Mutating a nanobody against FixH from Dyadobacter

Target, the FixH protein from Dyadobacter (possibly one domain of it): MTYQPNSQQVTFVLPMYFTKAEIVFSKSSKSLENFSFKIVPTSKPVHAISTEILEKGQWLAQLIWSQGKSQFCSEQVIDIN

Starting nanobody, numbered sequentially along the chain like the target: QVQLQESGGGLVQAGESLRLSCAASGGTSGIYIMGWFRQAPGKEREFVASIHWSRGRTYAMDFVKGRFTISRDNSKNTLYLQMNSLKPEDTAVYYCAAMVRPGVINVEEDYDYWGQGTQVTVSS

Every structure and every verdict on binding here was computed, not measured.

The first mutant was Tyr32Lys/Arg57Lys/Val104Tyr. In the starting nanobody, the initial reference, Tyr32 of CDR1 hydrogen-bonded to the backbone of target Asn34. Arg57 of CDR2 bonded to the backbone of target Glu52 and Leu54 and lay against Ile53, Leu54 and Glu55, while Val104 of CDR3 rested on target Ser36, Phe37 and Lys38. The mutant ranked far lower. Tyr104 added a hydrogen bond to target Glu22, but Lys32 made no lasting contact, Lys57 lost the backbone bonds, and the salt bridge from nanobody Arg55 to target Glu55 disappeared. These losses probably outweighed the gain, though no single mutation could be blamed.

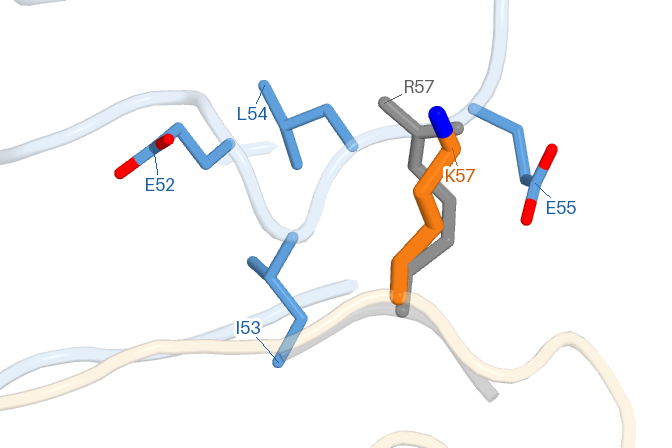
Arg57Lys beside target Glu52, Ile53, Leu54 and Glu55, with the old side chain gray, the new one orange and target residues blue. Throughout, dashed lines are the polar contacts of just the one model drawn; only those that persist from model to model count as bonds in the text.

Tyr32Lys/Ser50Asp/Asn106Thr again replaced the tyrosine bonded to target Asn34. In CDR2, Ser50 only grazed target Ile53, and in CDR3, Asn106 lay against target Lys38 and hydrogen-bonded to its backbone. By the model, this mutant was far less likely to bind. It could not be placed reliably on the target, so its contacts were unknown. A charged aspartate beside an isoleucine may have been costly, as may the removal of the backbone-bonding side chains.

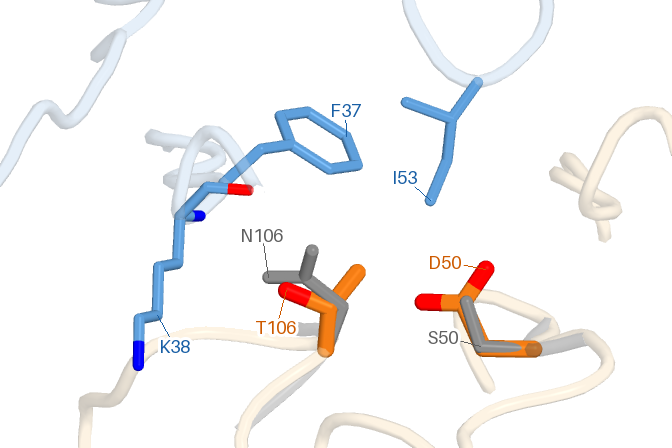
Asn106Thr and Ser50Asp, overlaid on the reference pose, near target Phe37, Lys38 and Ile53.

In His52Leu/Pro102Ser/Val104Thr, the replaced CDR2 histidine had leaned on target Phe35, the CDR3 proline had brushed target Leu32 and Asn34, and the valine had covered target Ser36 to Lys38. The combination was predicted to be deleterious. Leu52 still met target Phe35 and also reached Glu55, Ser102 stayed marginal, and Thr104 kept the valine's partners. Target Phe35 lost nanobody Ile105 but gained Tyr32, and nanobody Gly103 formed a backbone bond with target Ser36. These contacts did not clearly explain the drop.

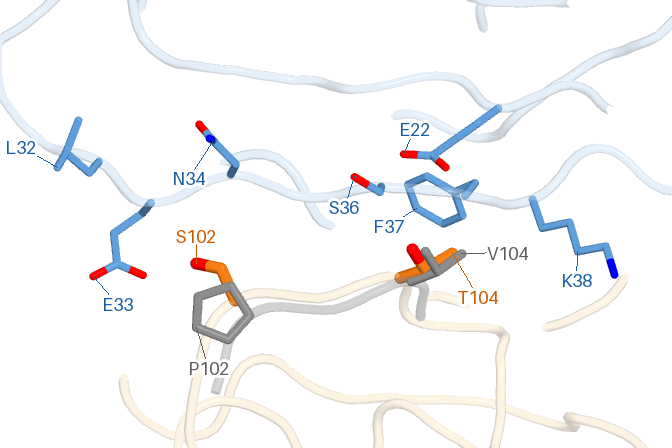
Val104Thr and Pro102Ser with target Leu32 to Asn34 and Ser36 to Lys38.

Ser50Pro/Thr58Ser/Ile105Leu altered CDR2 and CDR3 together. Ser50 hardly reached target Ile53, and Thr58 shared a backbone hydrogen bond with that residue. Ile105 lay against target Phe35 and Phe37 and paired its backbone with that of Ser36. This mutant ranked far higher and became the reference. Pro50 now packed against target Ile53, although Ser58 lost the backbone bond. Leu105 kept target Phe35 and the Ser36 pairing but left Phe37, where framework Phe47 took over from nanobody Tyr59. Tyr59 gained target Glu52, and nanobody Tyr32 gained target Phe35. Proline's nonpolar ring plausibly suited an isoleucine better than serine's hydroxyl did, but the credit belonged to the set as a whole.

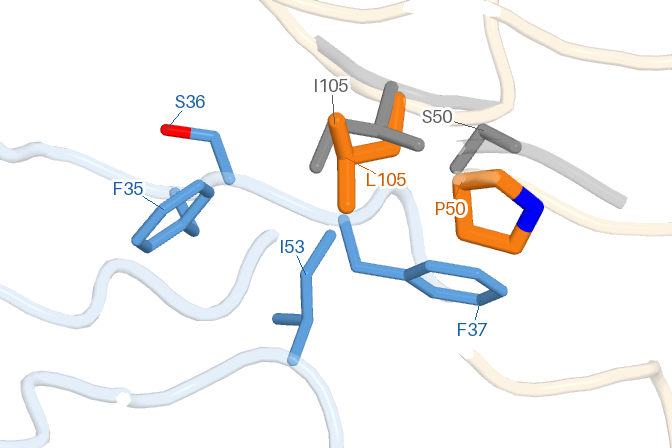
Ile105Leu and Ser50Pro with target Phe35, Ser36, Phe37 and Ile53.

Pro102Leu changed a CDR3 residue that only skimmed target Leu32 and Asn34. It was predicted to be neutral, and the reference stayed. The leucine remained just as peripheral, and nanobody Tyr32 lost its contact with target Phe35 at no evident cost. A larger hydrophobic side chain apparently found little to bury here.

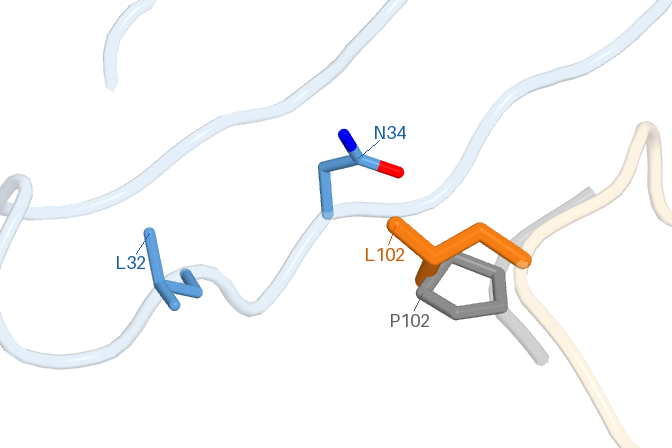
Pro102Leu near target Leu32 and Asn34.

Val104Thr was then tried alone, at the position lying over target Ser36, Phe37 and Lys38. The mutant ranked about level with the reference and was not adopted. Threonine met the same residues. It has nearly the shape of valine, with a hydroxyl in place of a methyl, so the site seemed to tolerate some polarity at this size.

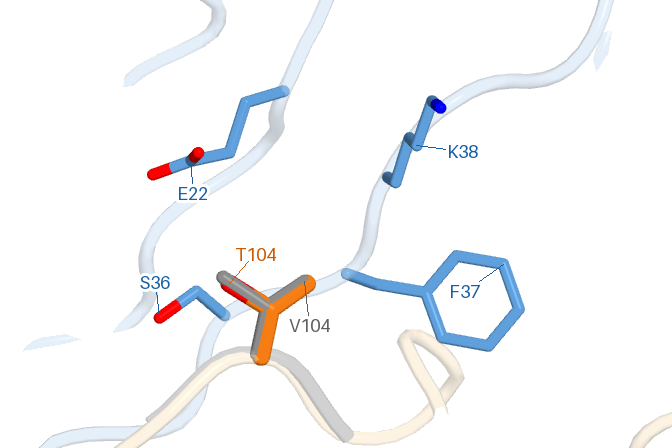
Val104Thr with target Glu22, Ser36, Phe37 and Lys38.

Arg57Gly removed a side chain that stretched along target Ile53, Leu54 and Glu55, with a hydrogen bond to the Leu54 backbone. The model made this mutant less likely to bind. Glycine had only a faint contact with target Glu52 and Ile53. Arginine offers both a long stem for packing and a tip that donates hydrogen bonds, and losing the two probably loosened the hold on this acidic loop.

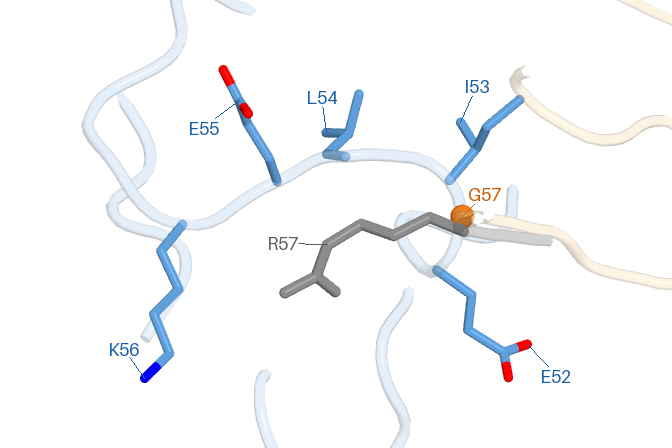
Arg57Gly beside the target stretch from Glu52 to Lys56.

Leu105Gln put a polar residue in place of a leucine that touched target Phe35 and paired with the Ser36 backbone. The mutation was predicted to be beneficial and joined the reference. Gln105 kept the pairing, added a side-chain hydrogen bond to the backbone of target Ser36, and packed on Ser36 and Phe37 instead of Phe35. Nanobody His52 also gained target Ile53. The likely advantage was that glutamine's amide could satisfy an exposed backbone group on the target strand, which a hydrocarbon side chain cannot do.

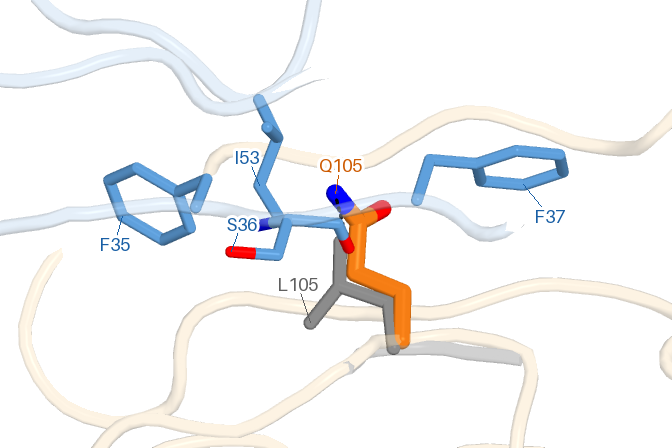
Leu105Gln with target Phe35, Ser36, Phe37 and Ile53.

Next came Arg57Tyr/Ser58Met/Val104Gln. Arg57 had been bonded to the backbone of target Glu52 and Leu54, Ser58 had been at the fringe of target Glu52 and Ile53, and Val104 had sat on target Ser36 to Lys38. The mutant ranked far lower, and the model found no dependable arrangement for the complex. Losing the arginine may have contributed, as the glycine mutant suggested, but the other two mutations could not be cleared.

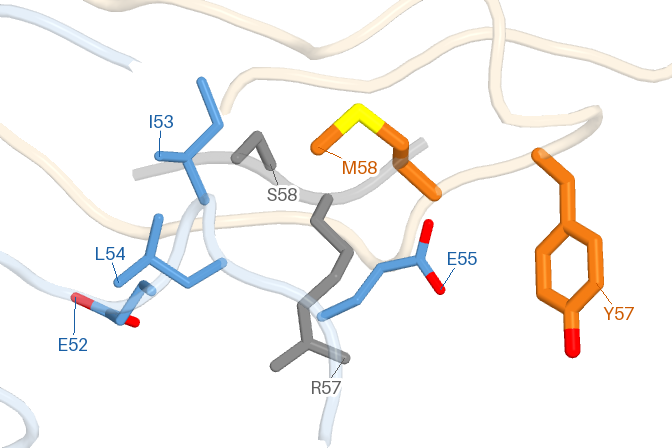
Arg57Tyr and Ser58Met, overlaid on the reference pose, beside target Glu52 to Glu55.

Ile33Asn/Gly103Ser/Val104Gly replaced a CDR1 isoleucine resting on target Phe35, a CDR3 glycine just touching target Ser36, and the valine over target Ser36 to Lys38. The set was predicted to be strongly deleterious. No trustworthy pose emerged, so any reason was conjecture. Nonpolar cover was taken from both target phenylalanines, and moving the glycine may also have reshaped CDR3.

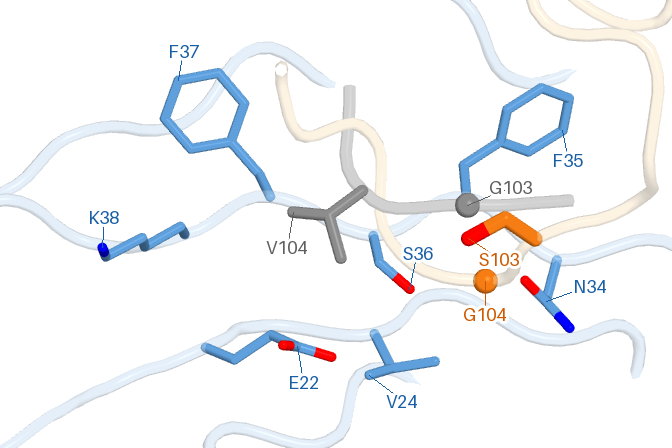
Val104Gly and Gly103Ser, overlaid on the reference pose, near target Asn34 to Lys38.

Gln105Ile restored the starting residue where glutamine had bonded to target Ser36 through both its backbone and its side chain. It ranked lower. Isoleucine kept the backbone pairing and touched target Phe35 and Phe37, but the side-chain bond was gone. Nanobody Tyr59 regained target Phe37, while framework Phe47 and Met61 lost it and nanobody Tyr32 left target Phe35. With both leucine and isoleucine ranking below glutamine, the amide's hydrogen bond looked more valuable than extra hydrophobicity.

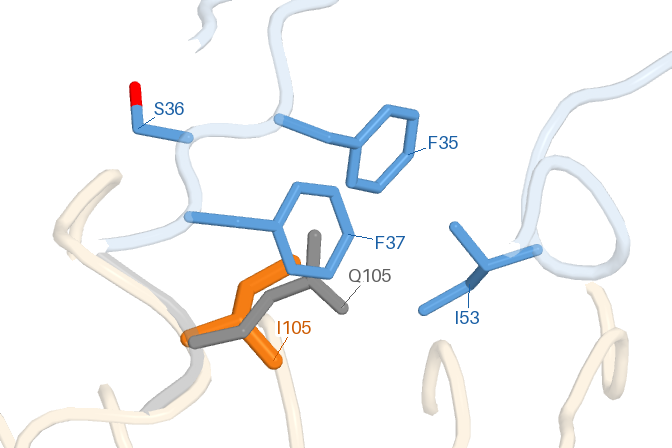
Gln105Ile with target Phe35, Ser36, Phe37 and Ile53.

Tyr59Lys exchanged a CDR2 ring that lay across target Ser50, Glu52 and Ile53. This mutant was much less likely to bind, by the model. The nanobody shifted on the target, leaving Lys59 only glancing contacts with target Ile53 and Glu55. Nanobody His52 picked up target Glu33 and Asn34, and Gln105 reached target Phe35, but Tyr32 and Ile33 of CDR1 lost their hold on target Asn34 and Phe35. The broad ring had probably helped seat the whole nanobody, and a flexible positive side chain was no substitute, even near glutamates.

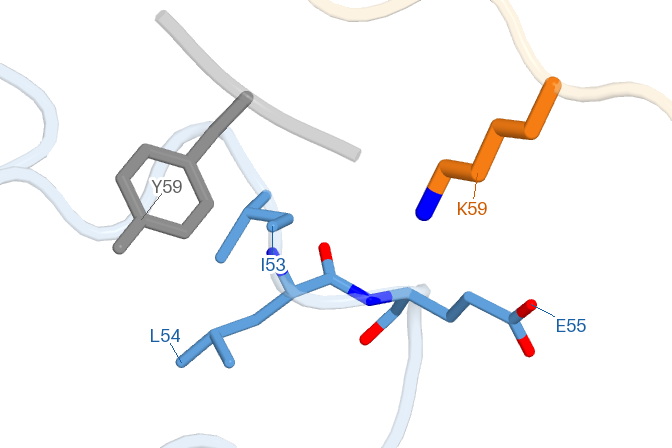
Tyr59Lys near target Ile53, Leu54 and Glu55, with the reference nanobody overlaid on the mutant's pose.

Pro102Glu brought a charge to a position that scarcely met target Asn34. The model found it about as likely to bind as the reference, which was retained. Glutamate lay against target Asn34 and hydrogen-bonded to it. At the rim of an interface, such a bond may do little more than replace one to water.

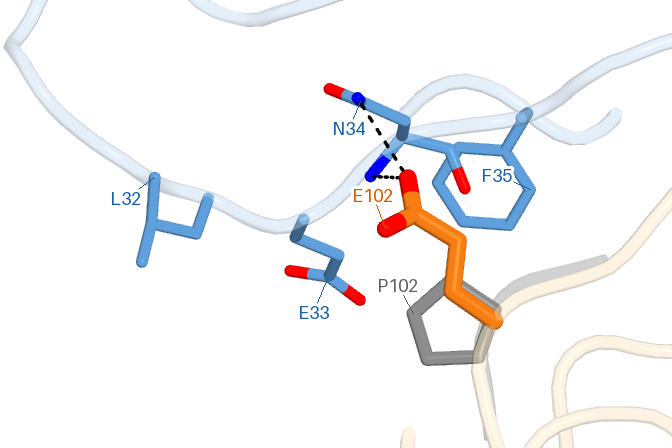
Pro102Glu with target Leu32, Glu33, Asn34 and Phe35.

Tyr32Ile replaced the CDR1 residue that bonded to the backbone of target Asn34 and leaned on Phe35. The mutation was predicted to be deleterious. Isoleucine kept no stable contact with the target, presumably because it is shorter and has no hydroxyl. Since the Phe35 contact had been lost without penalty in Pro102Leu, the hydrogen bond was perhaps the greater loss.

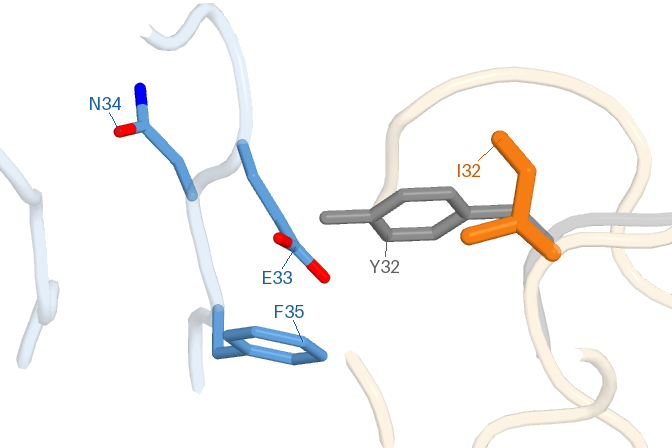
Tyr32Ile with target Glu33, Asn34 and Phe35.

Asn106Met changed a CDR3 residue that touched target Phe37 and Lys38 and hydrogen-bonded to the Lys38 backbone. The mutant fell far below the reference in rank, and its position on the target was too uncertain to read contacts from. Methionine is longer and lacks the amide, so it probably could not preserve that bond. The earlier mutant carrying Thr106 was consistent with a need for asparagine, though it had other mutations too.

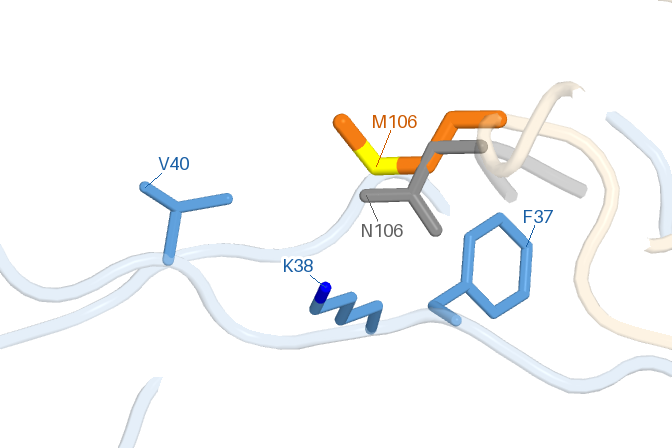
Asn106Met near target Phe37, Lys38 and Val40.

Tyr32Asp/His52Leu/Val104Thr replaced the tyrosine on target Asn34 and Phe35, the histidine on target Phe35 and Ile53, and the valine on target Ser36 to Lys38. By the model, it was far less likely to bind. Leu52 and Thr104 kept their predecessors' partners, whereas Asp32, like lysine and isoleucine before it, made no persistent contact. Val104Thr had been neutral alone on an earlier reference, so suspicion fell mainly on the missing tyrosine. His52Leu was never tested alone and may have added to the loss.

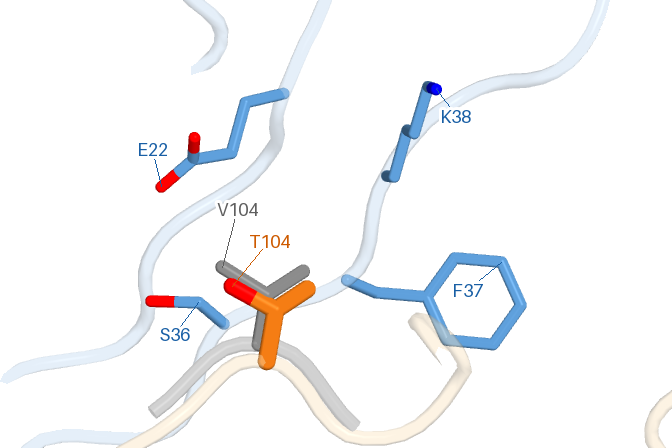
Val104Thr with target Glu22 and Ser36 to Lys38.

The best design overall was therefore the reference set by Leu105Gln. It differed from the start by Ser50Pro/Thr58Ser/Ile105Gln, ranked far higher, and had a confidently predicted interface.

Final nanobody: QVQLQESGGGLVQAGESLRLSCAASGGTSGIYIMGWFRQAPGKEREFVAPIHWSRGRSYAMDFVKGRFTISRDNSKNTLYLQMNSLKPEDTAVYYCAAMVRPGVQNVEEDYDYWGQGTQVTVSS

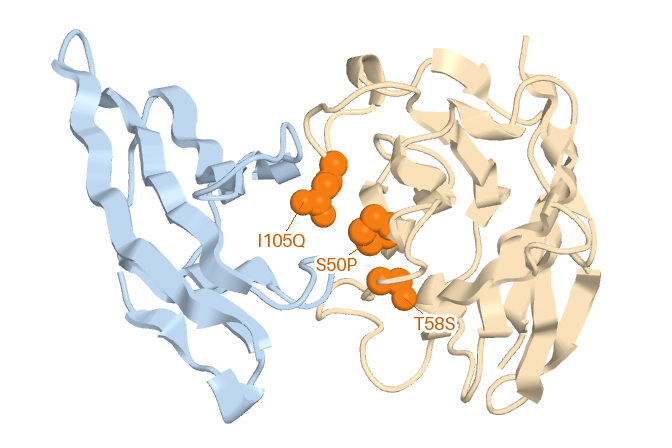
The whole final complex, with the target pale blue, the nanobody pale orange and the side chains that differ from the start as orange spheres.

For this target, the predictions favored a binder that hydrogen-bonded to exposed backbone while covering the nonpolar side chains nearby. Along target Asn34 to Lys38, this meant nanobody Tyr32 reaching Asn34, Gln105 bonding to Ser36 and Asn106 bonding to Lys38. Nanobody Ile33 and His52 covered target Phe35, while Phe47, Met61 and a compact valine or threonine at 104 covered target Phe37. Around target Ile53, the preferred nanobody residues were a long, hydrogen-bonding arginine at 57, a tyrosine ring at 59, and Pro50 with Ser58, a pair never tested separately. Salt bridges from nanobody Arg55 and Lys65 to target Glu55 and Glu52, respectively, completed the modelled interface, though neither residue was mutated.

The predictions argued against removing the side chains that bonded to target backbone, putting leucine or isoleucine in place of glutamine at nanobody position 105, or trading the ring at 59 for lysine. They were indifferent among proline, leucine and glutamate at position 102, where even a new hydrogen bond brought no predicted gain.